# Mutational analysis of a nanobody designed against an HTH marR-type domain-containing protein

Target, an HTH marR-type domain-containing protein: MSAPDAPATLAVESAPEADSTPDVETAIGDLQTHLNLIFARTRTLWRESAARIAPDLQVGGYKLLTFIERAGTASAHELAERFEMDKSVISRQVRMLEELGLLESRPDERDGRLRVLSATPTAREALSELRRDHSVRLHTVMAELSPEEIRAASKVFRLLSEV

Starting nanobody, numbered sequentially along the chain: EVQLVESGGGVVQPGGSLRLSCAASGSGISILNMYWYRQAAGIERELIATIYSSGATNYVDSVKGRFTISRDNSENTMYLQMNSLRAEDTGLYYCAAWIRRGSSGSTYWGQGTLVTVSS

Predicted starting complex, target first:
């Protein structure tokens, strides 16, 4: 399971002017604690996922690869803009991914001097297997919960994603 | 303790063949992706072949068609069949593997086995 580095502000809001009981305040505190743990584990999961694809692959390259695979194709310009990275950093990561057999490039159909990047079939299969493995682990953890508990958790994440 | 041990290196003439092995040991391990690297003198180690847990493989151009990576999951062992060897294939060959223990995993490396291709 993958999540962005969320700003701490998502964990700051408490219920306004509600008469909080000690039980509610304790529950919110527990929620904040576990949310922070999830962010830390997400960063670890990204590092593990990258290393699983290739020992030399760093998180930055892994994120580029997953974005390109999901988008279908991308240009280096789009990547630099999307990830707020210098073009030189993008070029280095792209070169490494090509050497690993995970990306391929072809000339743009309209301007043959421009390069269009896409994930190779090997990369697509490796990423699909990783996503399936992550899904299996998620369902295993969720098996301890009732459907009602899962729906409540989903509501919490939805509300937090809207702040 | 998790260990990876390579074997099968040696001296061979150009055009010859070698088969490298990499055996993983340790209790409670699950081996996912496995890799072969090589390192020639004075050069950084390079990835040359990968076998994913799905069975999919990838090779760098310089070995494609000549080298074949395979695995035997019942023995926790990976192989590299190297055919049509060339002088430029000389170097230390390292295995690496992504190995899961419990809920997390890590990359482990072997110590390397020397392959010398000389006339």
């Amino acid at each position: 399971m993958s999540a962005p580095d969320a700003p701490a502000t998502l964990a700051v809001e408490s219920a306004p002017e509600a008469d909080s009981t000690p039980d509610v305040e304790t529950a919110i505190g527990d929620l904040q604690t576990h949310l922070n743990l999830i962010f830390a584990r997400t960063r670890t999961l990204w590092r593990e996922s990258a290393a699983r694809i290739a020992p030399d692959l760093q998180v930055g390259g892994y994120k580029l690869l997953t974005f390109i695979e999901r988008a279908g194709t991308a240009s280096a310009h789009e990547l630099a803009e999307r990830f707020e990275m210098d073009k030189s950093v993008i070029s280095r990561q792209v070169r490494m991914l090509e050497e690993l057999g995970l990306l391929e490039s072809r000339p743009d159909e309209r301007d043959g001097r421009l390069r269009v990047l896409s994930a190779t079939p090997t990369a697509r299969e490796a990423l699909s297997e990783l996503r399936r493995d992550h899904s299996v682990r998620l369902h295993t953890v969720m098996a301890e919960l009732s459907p009602e508990e899962i729906r409540a958790a989903s509501k919490v994440f939805r509300l937090l994603s809207e702040v | 303790e998790v260990q990876l041990v390579e074997s099968g290196g040696g001296v061979v003439q150009p055009g010859g063949s070698l088969r490298l092995s990499c055996a993983a040991s340790g209790s409670g391990i699950s081996i996912l992706n496995m890799y072969w690297y090589r390192q020639a003198a004075g050069i950084e180690r390079e990835l040359i072949a990968t076998i994913y847990s799905s069975g999919a493989t990838n090779y760098v151009d310089s070995v494609k068609g000549r080298f074949t990576i395979s695995r035997d999951n019942s023995e926790n062992t990976m192989y590299l069949q190297m055919n049509s060897l060339r002088a430029e294939d000389t170097g230390l060959y390292y295995c690496a593997a992504w190995i899961r223990r419990g809920s997390s995993g890590s990359t482990y490396w072997g110590q390397g086995t020397l392959v010398t291709v000389s006339s």

All structures and binding effects described here are predicted by computation, and none has been measured.

## 1. Ser30 to Thr

Mutating nanobody Ser30 to Thr in CDR1 is predicted to be neutral, and the starting design remains the reference. Neither side chain holds a steady contact with the target, which probably explains why an added methyl group matters little. Elsewhere, the backbone of nanobody Ser103 gains a hydrogen bond to target Arg137, without evident benefit.

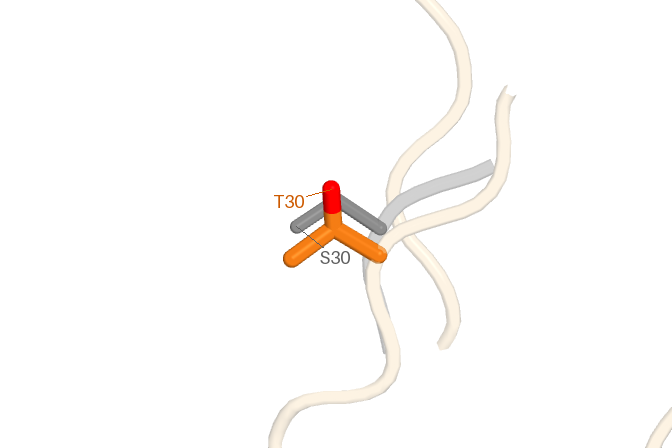
Ser30 to Thr, with the old side chain gray and the new one orange; target residues, blue in close-ups, are too distant to appear here. Each close-up shows one of several predicted models, with close polar atoms joined by dashes; a bond that most other predictions lack is treated as absent in the text.

## 2. Thr107 to Met

The variant carrying Thr107 to Met in CDR3 ranks far worse than the reference. Threonine rests against target Pro55, whereas the methionine variant cannot be placed reliably on the target. The longer side chain may not fit beside this proline.

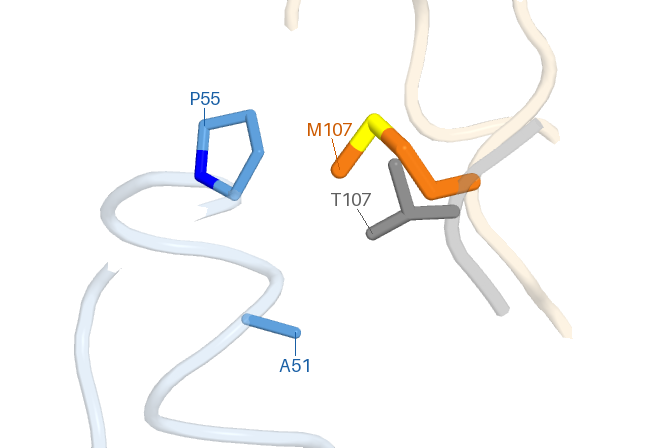
Thr107 to Met, with target Ala51 and Pro55.

## 3. Asn58 to Ala

With Asn58 to Ala in CDR2, predicted binding is stronger, and the variant becomes the reference. Asparagine forms a hydrogen bond with the backbone of target Leu100, while alanine only grazes target Leu100 and Thr122. The contacts alone do not explain the gain, although the bond may have been worth less than the cost of accommodating a polar amide.

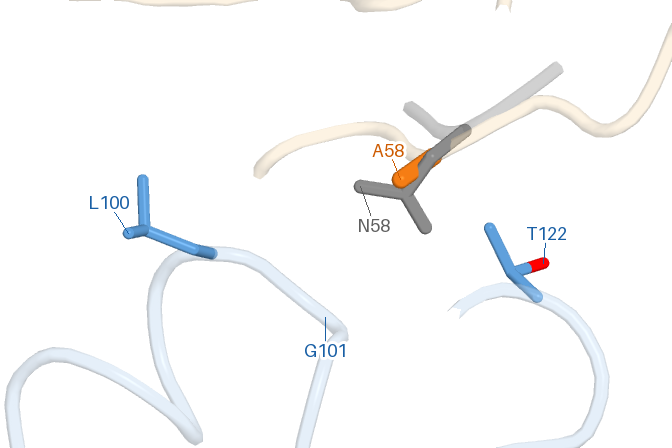
Asn58 to Ala, with target Leu100, Gly101 and Thr122.

## 4. Thr107 to Trp

Thr107 to Trp in CDR3 is predicted to be strongly deleterious. The reference sets threonine against target Pro55, but tryptophan yields no dependable model of the complex. Together with the methionine result, this suggests that the position has little room for a large side chain.

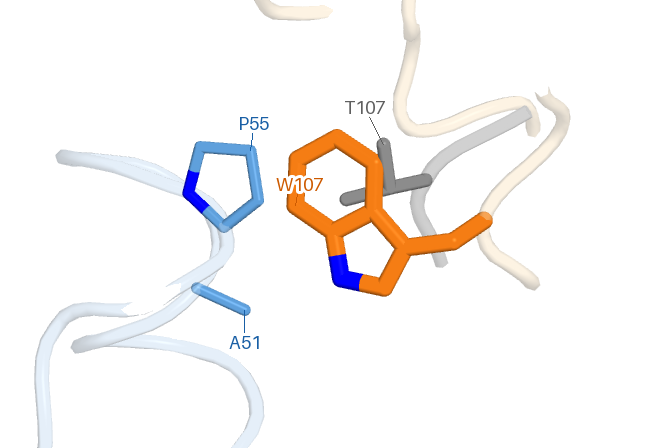
Thr107 to Trp, with target Ala51 and Pro55.

## 5. Ser53 to Phe and Trp98 to Tyr

Combining Ser53 to Phe in CDR2 with Trp98 to Tyr in CDR3 makes predicted binding much weaker. In the reference, Ser53 lightly brushes target Arg52 and Glu129, and Trp98 lies across target Glu48, Ala51 and Arg52. The variant has no well-defined binding mode. Crowding by phenylalanine or loss of the broad indole surface could be responsible, but the two effects cannot be separated.

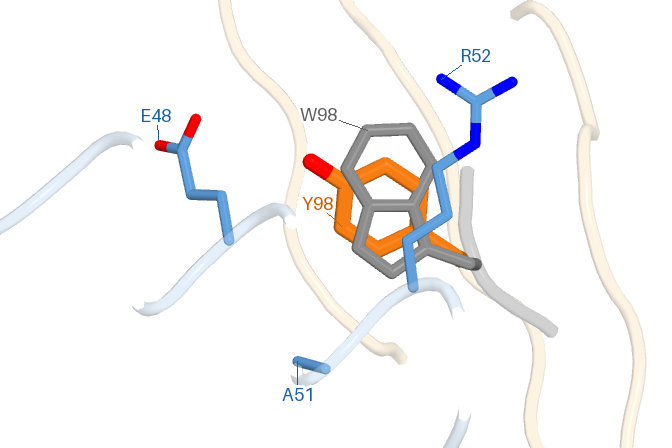
Trp98 to Tyr, with target Glu48, Ala51 and Arg52.

## 6. Gly105 to Thr

After mutation of Gly105 to Thr in CDR3, the modelled interface deteriorates sharply. Glycine makes only marginal contact with target Glu48, and the position of the threonine variant on the target is uncertain. So slight a contact does not account for the loss; one possibility is that a side chain branched close to the backbone disturbs the loop.

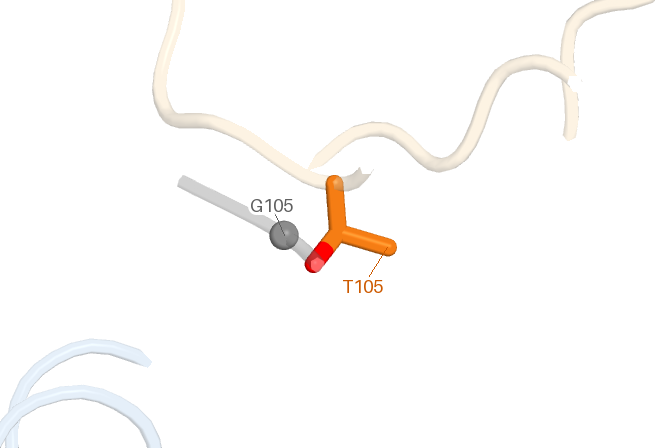
Gly105 to Thr, with no target residue near enough to be drawn.

## 7. Ser104 to Arg

Ser104 to Arg in CDR3 ranks about level with the reference and is not retained. Serine scarcely reaches target Glu48, while arginine forms a salt bridge with it. However, the new positive charge also sits near target Arg41, and nanobody Arg100 now lies close to target Arg137. These repulsions may cancel the attraction.

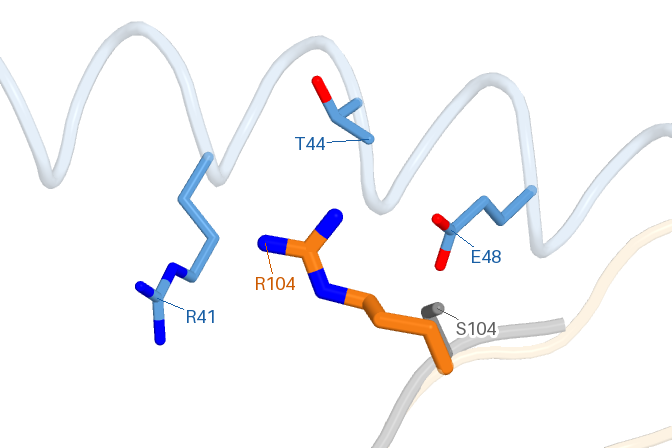
Ser104 to Arg, with target Arg41, Thr44 and Glu48.

## 8. Ser53 to Val and Ala56 to Lys

The CDR2 variant with Ser53 to Val and Ala56 to Lys is predicted to bind far worse. In the reference, Ser53 skims target Arg52 and Glu129, and Ala56 sits against target Thr122 and Glu125. No reliable arrangement emerges for the variant. Both mutations add bulk near the target surface, so crowding is plausible, though neither can be singled out.

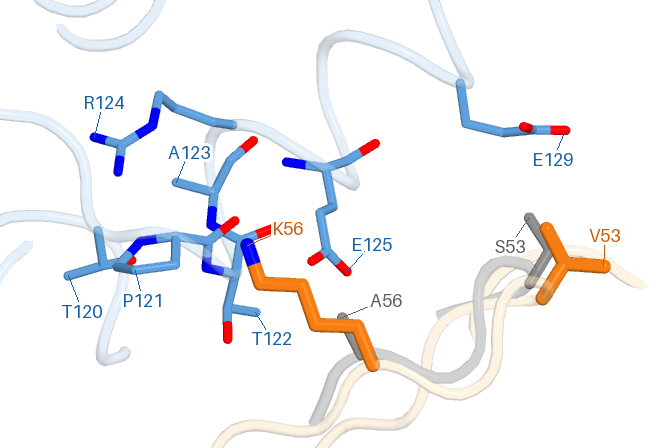
Ser53 to Val and Ala56 to Lys, overlaid on the earlier design's pose, with target residues including Thr122, Glu125 and Glu129.

## 9. Asn33 to His and Ala58 to Tyr

Asn33 to His in CDR1 and Ala58 to Tyr in CDR2 together rank far worse. In the reference, Asn33 hydrogen-bonds to the backbone of target Arg52, and Ala58 is in slight contact with target Leu100 and Thr122. The variant's contacts cannot be assigned with confidence. Histidine may spoil the hydrogen-bond geometry, tyrosine may be too large, or both.

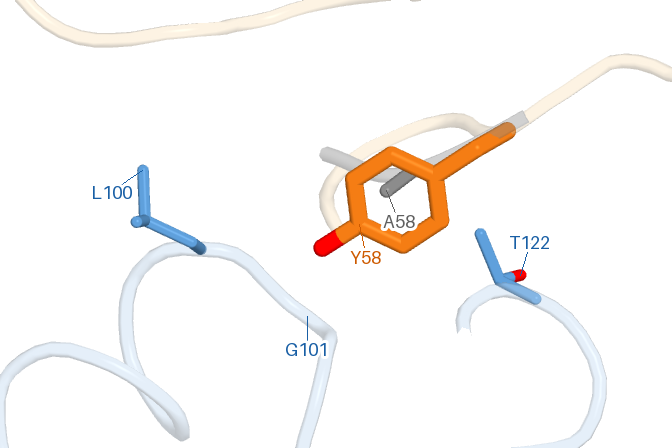
Ala58 to Tyr, with target Leu100, Gly101 and Thr122.

## 10. Trp98 to Ser

Predicted binding is far weaker with Trp98 to Ser in CDR3. Tryptophan covers Glu48, Ala51 and Arg52 on a target helix, and without it the nanobody finds no convincing placement. This single mutation points to the indole as an important packing surface that a small polar side chain cannot replace.

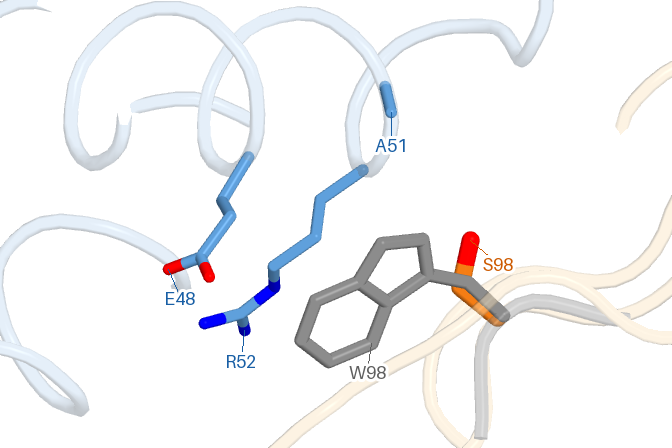
Trp98 to Ser, with target Glu48, Ala51 and Arg52.

## 11. Tyr35 to Val and Thr107 to Phe

Pairing Tyr35 to Val in CDR1 with Thr107 to Phe in CDR3 is predicted to be highly deleterious. Both original residues contact target Pro55, and Tyr35 also hydrogen-bonds to the backbone of target Arg52. The variant gives no trustworthy complex. Bulk at position 107 could be enough to cause this, given variants 2 and 4, so the effect of valine remains unknown.

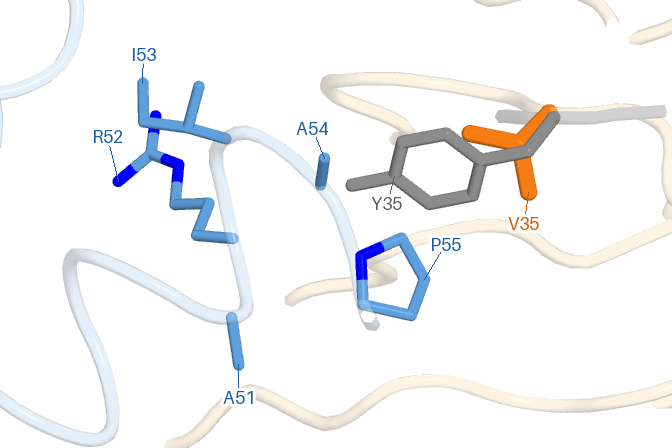
Tyr35 to Val, with the target segment from Ala51 to Pro55.

## 12. Gly105 to Glu

Gly105 to Glu in CDR3 is predicted to be beneficial and joins Ala58 in the reference. In place of glycine's faint contact with target Glu48, glutamate forms salt bridges with target Arg52 and Arg137. Charge complementarity is the likely source of the gain. The position evidently does not require glycine, so threonine may have fared poorly because it adds branching without a compensating charge.

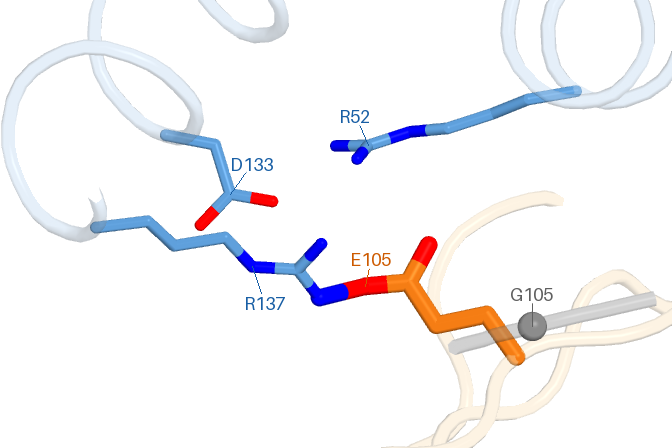
Gly105 to Glu, with target Arg52, Asp133 and Arg137.

## 13. Tyr35 to Phe and Ser106 to Gly

With Tyr35 to Phe in CDR1 and Ser106 to Gly in CDR3, the modelled interface improves, and both mutations enter the reference. Phenylalanine gives up the hydrogen bond to the backbone of target Arg52, but extends the ring's contact from target Pro55 to Ile53 and Ala54 as well. Position 106 has no steady target contact before or after, and nanobody Glu105 now lies near the like charge of target Glu48. Closer nonpolar packing or a more accommodating loop could explain the gain, but neither mutation is tested alone.

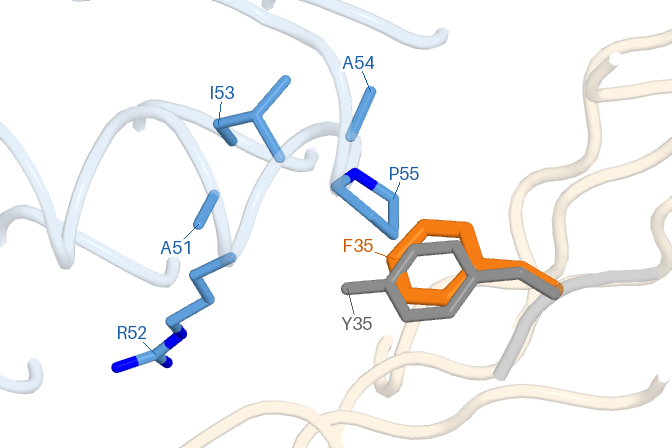
Tyr35 to Phe, with target Ala51, Arg52, Ile53, Ala54 and Pro55.

## 14. Asn33 to Ser and Ser54 to Lys

Asn33 to Ser in CDR1 with Ser54 to Lys in CDR2 leaves predicted binding essentially unchanged, so the reference stands. Ser33 preserves the hydrogen bond to the backbone of target Arg52, and nanobody Leu32 gains contact with that arginine. Position 54 loses its hydrogen bond to target Glu125; the lysine instead lies against target Glu129 and bonds to it through its own backbone. Its charge also approaches target Arg132, so gains and losses may roughly balance.

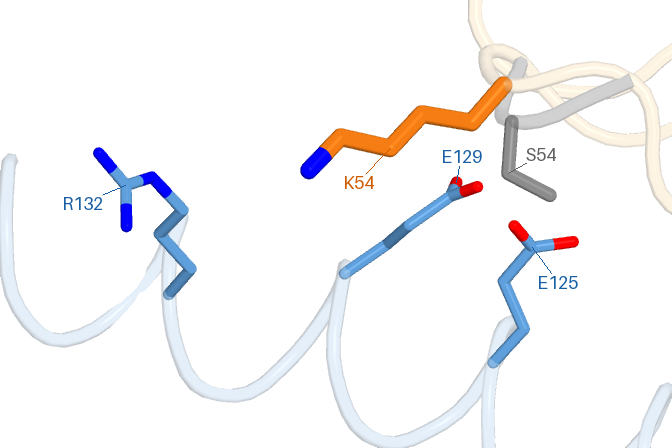
Ser54 to Lys, with target Glu125, Glu129 and Arg132.

## 15. Arg100 to Thr

The nanobody with Arg100 to Thr in CDR3 is predicted to bind worse. Arginine forms a salt bridge with target Asp133 despite lying near target Arg52 and Arg137. Threonine makes no lasting contact, and nanobody Ala56 also loses its contact with target Glu125. The salt bridge therefore appears to outweigh the nearby repulsion.

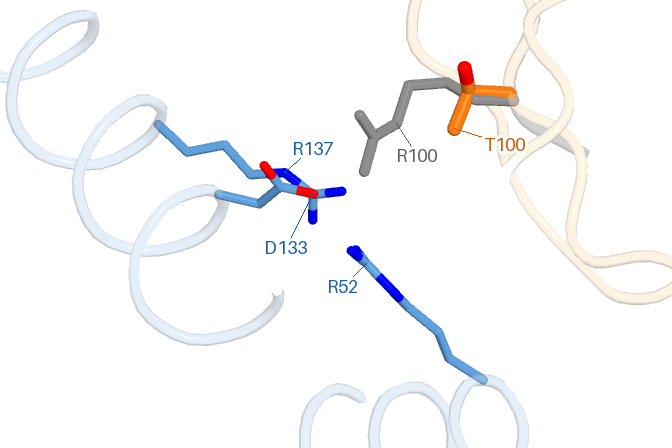
Arg100 to Thr, with target Arg52, Asp133 and Arg137.

## Final design and target preferences

The best design overall is variant 13, which carries Tyr35 to Phe, Asn58 to Ala, Gly105 to Glu and Ser106 to Gly. It ranks far better than the starting nanobody, and its interface is predicted with confidence.

Final sequence: EVQLVESGGGVVQPGGSLRLSCAASGSGISILNMFWYRQAAGIERELIATIYSSGATAYVDSVKGRFTISRDNSENTMYLQMNSLRAEDTGLYYCAAWIRRGSSEGTYWGQGTLVTVSS

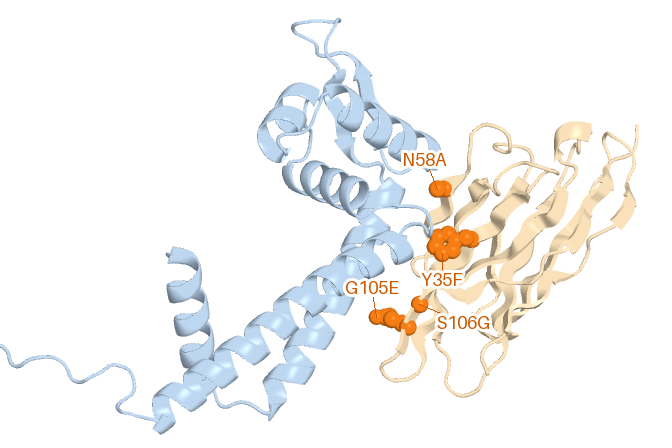
The whole final complex, with the target pale blue, the nanobody pale orange and the side chains that differ from the start as orange spheres.

The predictions favor aromatic packing along the target stretch from Glu48 to Asp56. Nanobody Trp98 covers the helix, Phe35 meets target Ile53 through Pro55, and framework Tyr37 contacts target Pro55 and hydrogen-bonds to Asp56. A compact Thr107 adjoins the same proline, while a small polar residue at position 33 bonds to the backbone of target Arg52.

On the neighbouring surface, nanobody Leu47 meets target Leu100, and nanobody Tyr52 lies against target Ile53, Thr122 and Ala126. The small CDR2 residues Ser54, Ala56 and Thr57 engage target Thr122 or Glu125, and alanine is preferred to asparagine at position 58. In CDR3, the predictions favor complementary charges, with Arg100 facing target Asp133 and Glu105 facing target Arg137.

They disfavor large side chains at nanobody position 107, serine at 98, and threonine at 100 or 105. Added bulk at 53, 56 or 58 is also suspect, although that evidence comes only from paired mutations. New positive charges at 54 or 104, each near a target arginine, bring no predicted gain in the variants examined.